Side-chain swaps in a nanobody against the ribonuclease VapC

The site on the bacterial ribonuclease VapC posed a problem of mixed chemistry. Its helices presented tryptophan, leucine and alanine beside polar and charged groups, and nearby loops added acidic side chains. A binder had to cover nonpolar surface without stranding polar atoms away from water.

Target sequence: MLVLADTTVLIDYLRNAPSAERLERLLVRGDVVCTTAINIEEIVRGLRSAERGVATRLVAGLVIVPLGAREGWQAGAWRSHFGARGTTLSQAHCLIAAAALSADALLATGNPKDFPMTEIVVEHWPVGR

Starting nanobody: EVQLQASGGGFVQPGGSLRLSCAASGSLSDIFAVGWFRQAPGKEREFVSAIFTGPTGRSYYADSVKGRFTISRDNSKNTVYLQMNSLRAEDTATYYCAPAVYIAGRFIAQYWGQGTQVTVSS

Co-folded model of the target and the binder:
């Protein structure tokens, strides 16, 4: 099973918060966990100095799904589609969703409302406290 | 935009087989999916099959062709193929391949090129 871990899930792991155990079980079990360059940027932007070592090791264990032209086409189409129906989605969320679709991955996120497209499997992982 | 050209159509008897080709002018990695569509005389264009260009190569089929048609791709040749087996008279149509995106459970063609004629008749 391939799981794409959104930023909220990865931050929980770094801070040993509620979803950390769930992600740890996947990593120990040898299930493939992936993410995108967007998610890495979001982690690094808020990274505490004490977290640098753990974050480096976490990212080294993840498969990175590339964001190329095809993900751009799909993400743009979703953003346009939802925008025409009165729902503004962020560029980042549409690109993350396109990566999940391209990789046939389950998207694990603390914020499932950010991913309303039904073409992907979105699983709510409660995060933070 | 990547241009897609369908070829390989022809005349075939019922129960026969044909293989259609969809050659890209650029890299298949520059589009999200390749979709096959067809239009019979007097009918609207309808979805046949699609394949994602991403690493999984996930494929989709219209109910009318499942089990008879197989879509595949060869990235080294920038080409998508539609293998059509057990052909029936109702498969007679002009076949088009197009770059597509996947929204609300359907493939939306981005633009159309010339098609290739498939005629199934005894």
């Amino acid at each position: 099973m391939l799981v794409l871990a959104d930023t909220t899930v990865l931050i929980d792991y770094l801070r040993n918060a509620p979803s950390a155990e769930r992600l740890e079980r996947l990593l120990v079990r040898g299930d493939v966990v992936c993410t995108t360059a967007i998610n890495i940027e979001e982690i690094v932007r808020g990274l505490r100095s004490a977290e640098r070592g753990v974050a480096t090791r976490l990212v080294a264990g993840l498969v990175i799904v590339p964001l190329g032209a095809r993900e751009g086409w799909q993400a743009g189409a979703w953003r346009s589609h939802f925008g025409a129906r009165g729902t503004t989605l962020s560029q980042a969320h549409c690109l993350i969703a396109a990566a999940a679709l391209s990789a046939d991955a389950l998207l694990a996120t603390g914020n499932p409302k950010d991913f309303p497209m039904t073409e992907i499997v979105v699983e709510h992982w409660p995060v933070g406290r | 935009e990547v241009q897609l050209q369908a070829s390989g159509g022809g005349f075939v008897q019922p129960g026969g087989s044909l293989r259609l080709s969809c050659a890209a002018s650029g890299s298949l990695s520059d589009i999200f999916a390749v979709g096959w569509f067809r239009q019979a005389p007097g009918k609207e264009r309808e979805f046949v099959s699609a394949i994602f260009t991403g690493p999984t190569g996930r494929s989709y089929y219209a109910d009318s062709v499942k089990g008879r048609f197989t879509i595949s791709r060869d990235n080294s040749k920038n080409t998508v193929y539609l293998q059509m087996n057990s052909l029936r008279a109702e498969d007679t149509a002009t076949y088009y391949c197009a770059p597509a995106v996947y929204i609300a459970g359907r493939f939306i063609a981005q633009y159309w090129g010339q098609g290739t004629q498939v005629t199934v008749s005894s």

All structures and binding effects here were computed rather than measured, and they may be mistaken. Numbering runs sequentially along each chain, without an antibody scheme. Every swap was in the nanobody, and each mutant was compared with the parent sequence, meaning the best design up to that point.

1. D30E/I31L changed two CDR1 residues. D30 had grazed the target's A69, R70 and W73, and I31 had grazed R70. The pair was predicted to diminish binding greatly, and no reliable bound structure emerged. Such light contacts did not explain the loss, though the loop's own shape may have suffered.

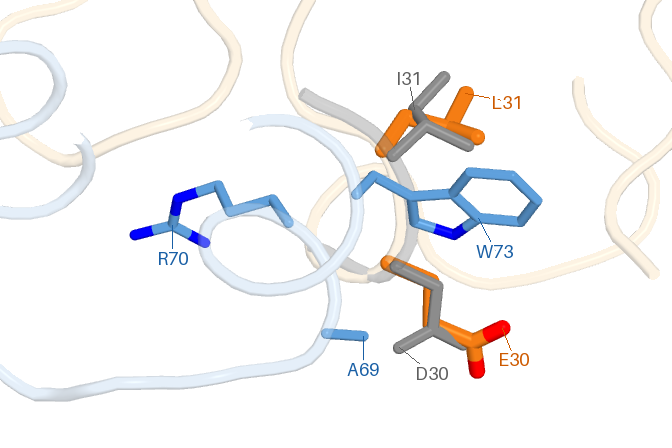
D30E/I31L near target A69, R70 and W73, with old side chains gray, new ones orange and target residues blue. Here and below, any dashes link polar atoms that lie close in one sampled model; a bond that most other predictions lack is treated as absent in the text.

2. T56S/R58K altered CDR2, where T56 had rested against target A103 and D104 and R58 had formed a salt bridge with D104. This mutant was predicted to boost binding and became the parent sequence. S56 kept those contacts and hydrogen-bonded to the backbone of target S102 through both its backbone and its side chain. K58 retained the salt bridge and lay against D104, while the nanobody's P55 reached S102. The smaller side chains perhaps let the loop settle closer.

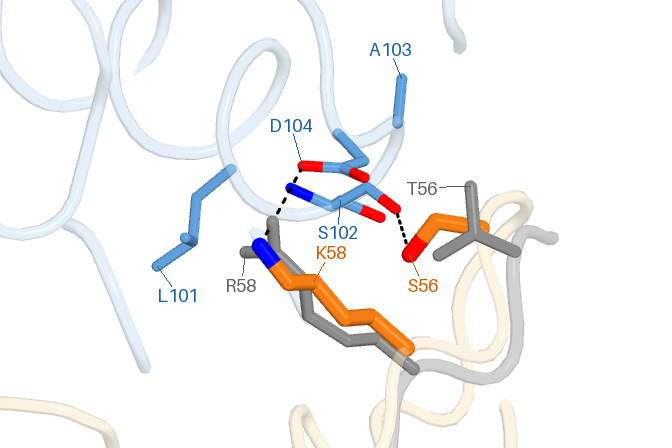
T56S/R58K beside target L101, S102, A103 and D104.

3. I31P/F32M replaced the peripheral I31 along with F32, whose ring had lain across target R70, Q74, L101 and S102. The swaps were predicted to diminish binding sharply, and the binder could not be placed with confidence. Proline may have distorted CDR1, or flexible methionine may have been a poor substitute for a flat ring.

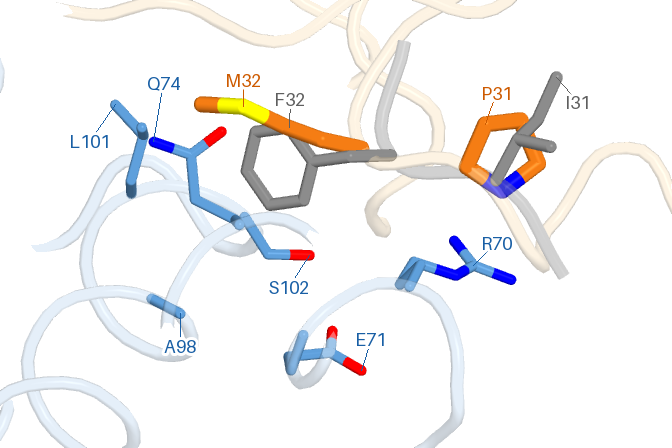
I31P/F32M overlaid on the parent's pose, near target R70, Q74, L101 and S102.

4. F32K/A104T changed the same ring and also A104 in CDR3, whose backbone had hydrogen-bonded to target E119. The mutant was predicted to diminish binding severely and yielded no dependable complex. Lysine would have brought positive charge near target R70, a plausible penalty, although branched threonine could also have disturbed CDR3.

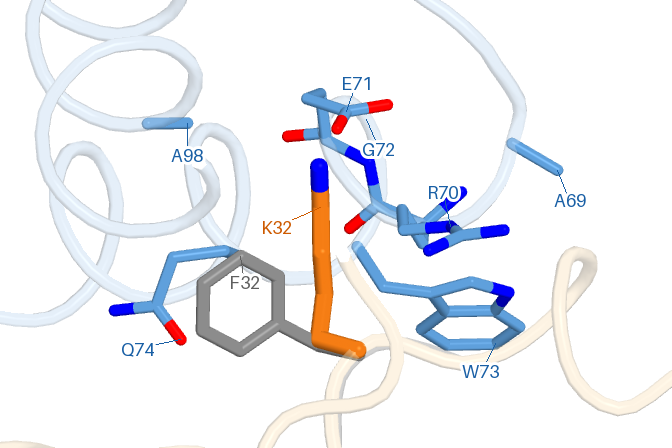
F32K overlaid on the parent's pose, near target R70, W73 and Q74.

5. F32Y/Y102A added a hydroxyl to the CDR1 ring and removed a ring from CDR3. Y102 had leaned on target L101 and E119, with a backbone hydrogen bond to Q74. Together these were predicted to diminish binding greatly, leaving the pose uncertain. The hydroxyl may have lacked room, or alanine may have left a gap. Like the other F32 swaps, this one came with a partner, so its own cost remained unknown.

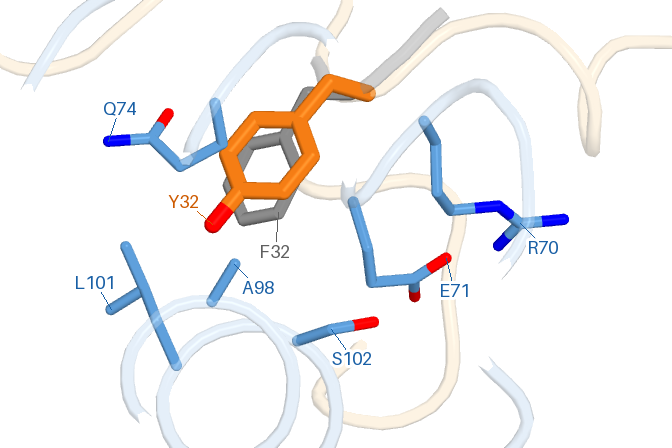
F32Y overlaid on the parent's pose, near target R70, Q74, L101 and S102.

6. F52L/I103V trimmed two hydrophobic residues. F52 in CDR2 had touched target L101, and I103 in CDR3 had sat against target A77, W78 and H81. The combination was predicted to boost binding and was carried forward. Both new residues kept those partners, although the nanobody's S29 lost a backbone hydrogen bond to target R70. Smaller nonpolar groups may have fitted with less strain, but the contacts gave no clear reason.

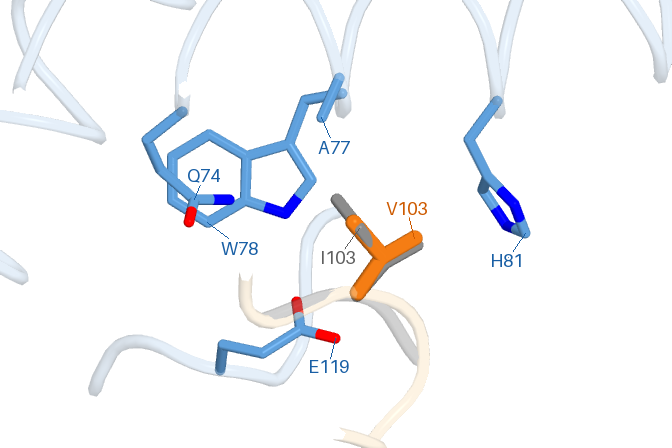
I103V beside target A77, W78 and H81.

7. G54P/G105A replaced two glycines. G54 in CDR2 had brushed target R70 and S102, and the backbone of G105 in CDR3 had hydrogen-bonded to target E119. This pair was predicted to diminish binding by a wide margin. A105 kept that bond, P54 gained a backbone bond to R70, and the nanobody's T53 settled against R70. However, the nanobody lost hydrogen bonds from D30 to target W73 and from the S56 side chain to S102, as well as K58's packing against D104. Rigid proline may have pulled CDR2 out of position.

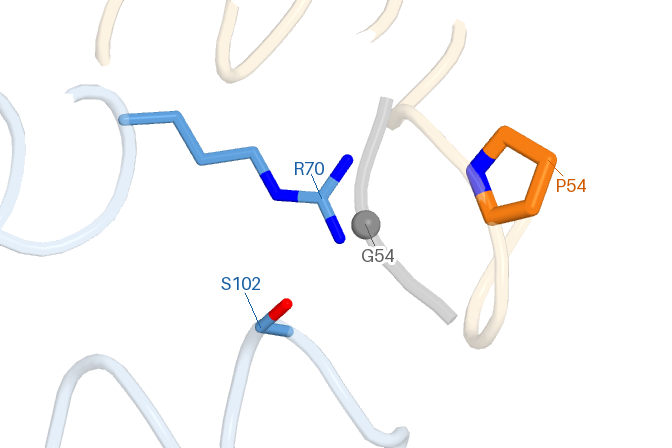
G54P near target R70 and S102.

8. G54D/Y111D put acids in place of the lightly touching G54 and of Y111, a CDR3 residue without a persistent target contact. They were predicted to diminish binding steeply, and no credible pose was found. Position 54 may have needed glycine's backbone freedom, or Y111 may have supported CDR3 from within.

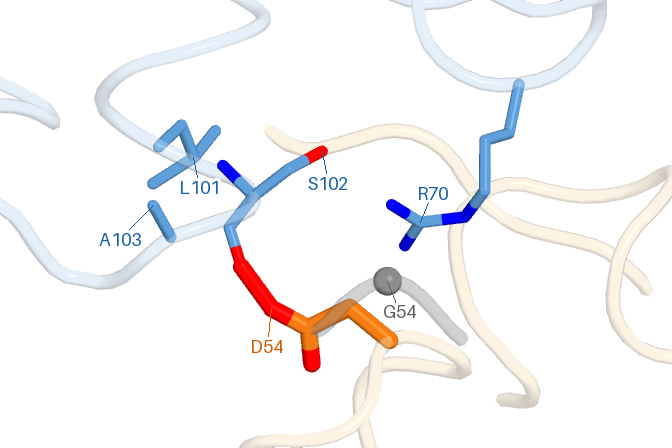
G54D near target R70, L101, S102 and A103.

9. P55G/S56G removed two CDR2 side chains. P55 had rested on target S102, while S56 had hydrogen-bonded to it and touched A103 and D104. The mutant was predicted to leave binding essentially unchanged, and the parent sequence stayed. G55 only skimmed target R70 and S102, and G56 made no lasting contact, but the nanobody's S29 regained its bond to R70. Either that compensated, or the S56 bonds were worth less than they appeared.

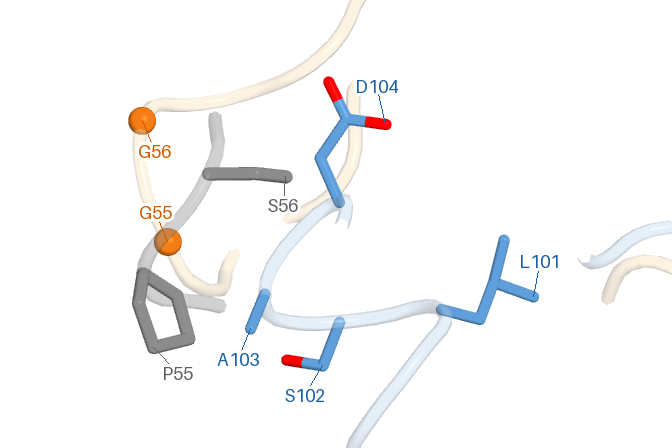
P55G/S56G beside target L101, S102, A103 and D104.

10. L52V/V101I shortened one side chain and lengthened another. L52 had met target L101, and the nanobody's V101 in CDR3 had nestled against target W73, Q74 and A77. The swaps were predicted to diminish binding. V52 lost L101 and merely brushed target S102, I101 lost Q74, and the nanobody's D30 lost its backbone bond to W73. Valine was probably too short at 52, and isoleucine may have fitted the helix less well.

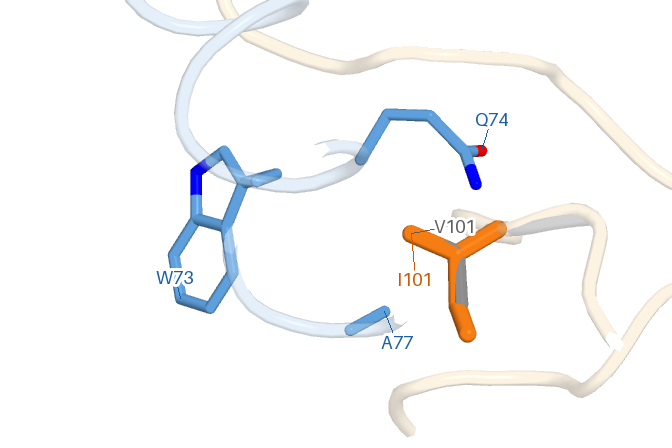
V101I beside target W73, Q74 and A77.

11. P55I/G105L introduced larger aliphatic groups where P55 had touched target S102 and G105 had offered target E119 a backbone hydrogen bond. This mutant was predicted to boost binding and became the parent sequence. I55 lay against target A103, while L105 kept the backbone bond and added packing against E119. Either swap could have helped by burying more surface, since even glutamate has a nonpolar stem.

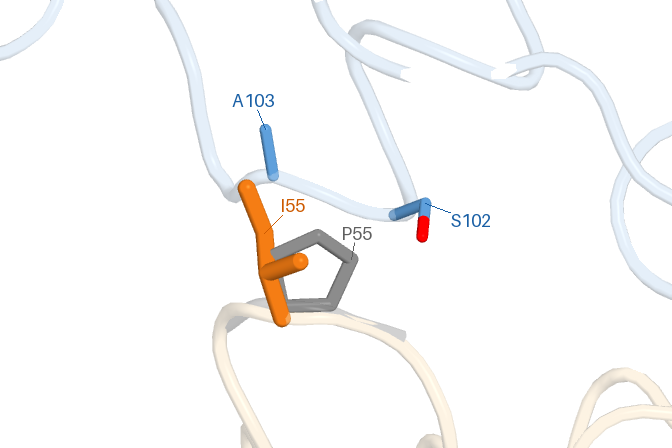
P55I beside target S102 and A103.

12. L52H/L105Y put polar rings in place of the leucines touching target L101 and E119. These were predicted to diminish binding greatly. H52 still met L101, and Y105 kept the backbone bond to E119 but shifted its packing to target T118, whose backbone it also hydrogen-bonded. The nanobody's K58 no longer packed against D104. Placing polar histidine against leucine may have cost more than the new bond returned.

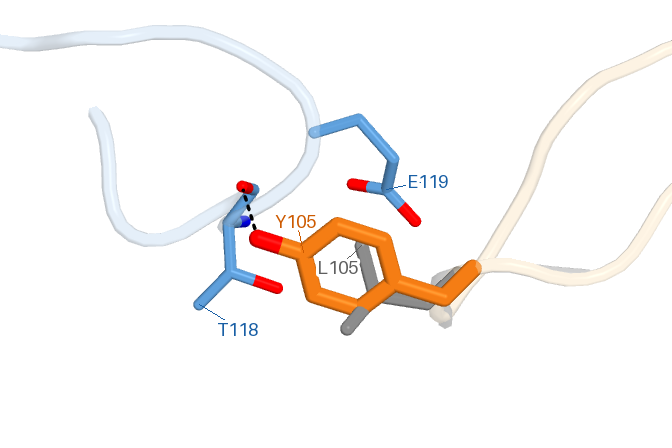
L105Y beside target T118 and E119.

13. D30N/T53N introduced two amides. D30 had been in faint contact with target A69 and W73, and T53 in CDR2 had hydrogen-bonded to target R70. The pair was predicted to diminish binding drastically, with no trustworthy placement. Asparagine may have missed threonine's bonding geometry, or removing D30's charge may have weakened attraction to R70.

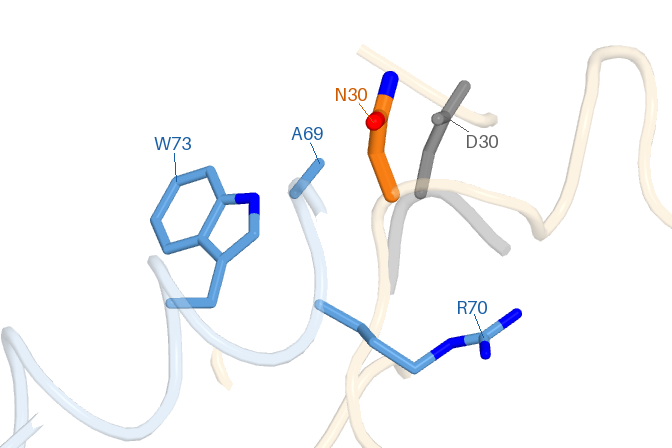
D30N overlaid on the parent's pose, near target A69, R70 and W73.

14. L52E/L105Y again replaced the leucines facing target L101 and E119, this time with an acid at 52. It was predicted to diminish binding heavily and gave no convincing complex. Burying a charge against L101 was a likely cost, but Y105, shared with mutant 12, could have contributed to both losses.

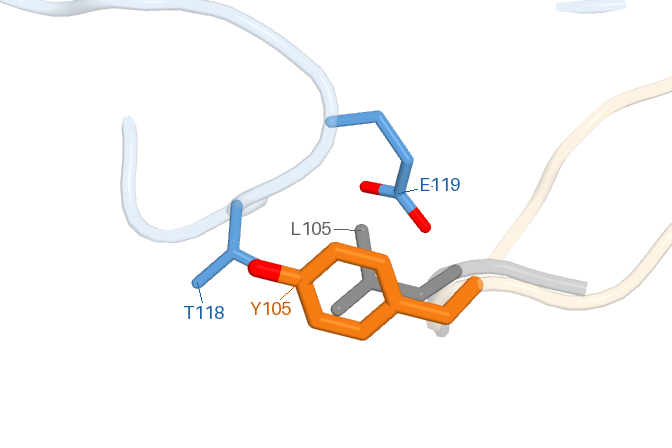
L105Y near target T118 and E119.

15. D30L/A104V added hydrophobic bulk at D30, which had grazed target A69 and W73, and at A104, whose backbone had bonded to target E119. The swaps were predicted to diminish binding. L30 still only grazed its neighbors, while V104 kept the bond and reached target H81. The contacts did not account for the decline, though lost charge or branching at 104 might have.

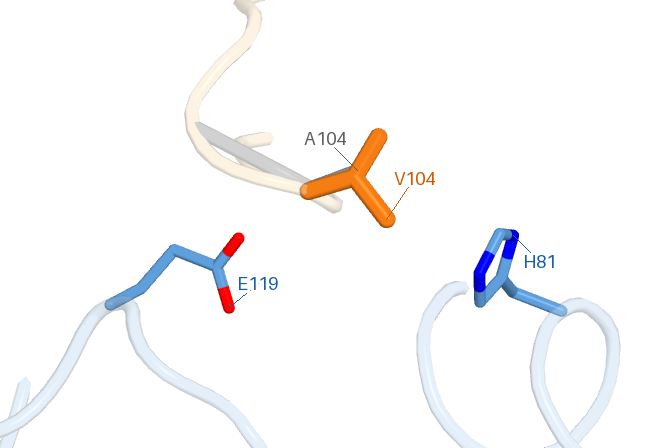
A104V beside target H81 and E119.

The best design was mutant 11, carrying F52L/P55I/T56S/R58K/I103V/G105L. It had a confidently modelled interface and was predicted to bind far better than the starting nanobody.

Final nanobody: EVQLQASGGGFVQPGGSLRLSCAASGSLSDIFAVGWFRQAPGKEREFVSAILTGISGKSYYADSVKGRFTISRDNSKNTVYLQMNSLRAEDTATYYCAPAVYVALRFIAQYWGQGTQVTVSS

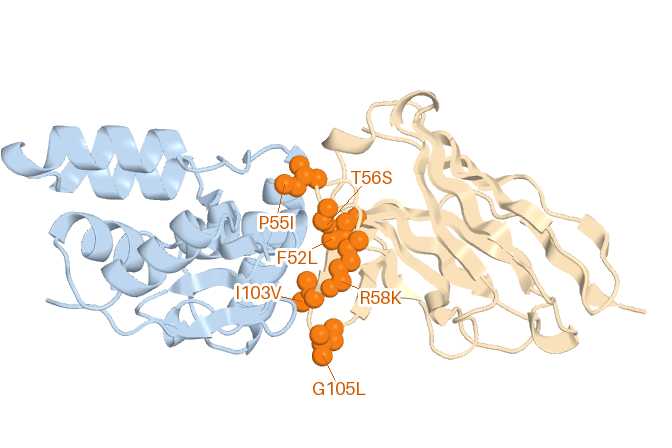
The final complex, with the target pale blue, the nanobody pale orange and the side chains that differ from the start as orange spheres.

The predictions favored a binder that covered the helices with closely sized, largely nonpolar groups. These were F32 across target R70, Q74, L101 and S102, L52 and Y102 against target L101, and valines at 101 and 103 along the target surface from W73 to H81. Toward the loops, the preferred design placed I55 on target A103 and L105 on E119. Its polar links ran from T53 to target R70, from S56 to S102, from K58 to D104, and from the CDR3 backbone to Q74 and E119, although those of S56 appeared dispensable.

Because swaps always came in pairs, the cautions are inferences. The predictions argued against replacing F32 or G54, making position 52 polar or too short, branching position 104 and putting tyrosine at 105. They also favored leaving D30 and I31 alone, however lightly those residues touched the target.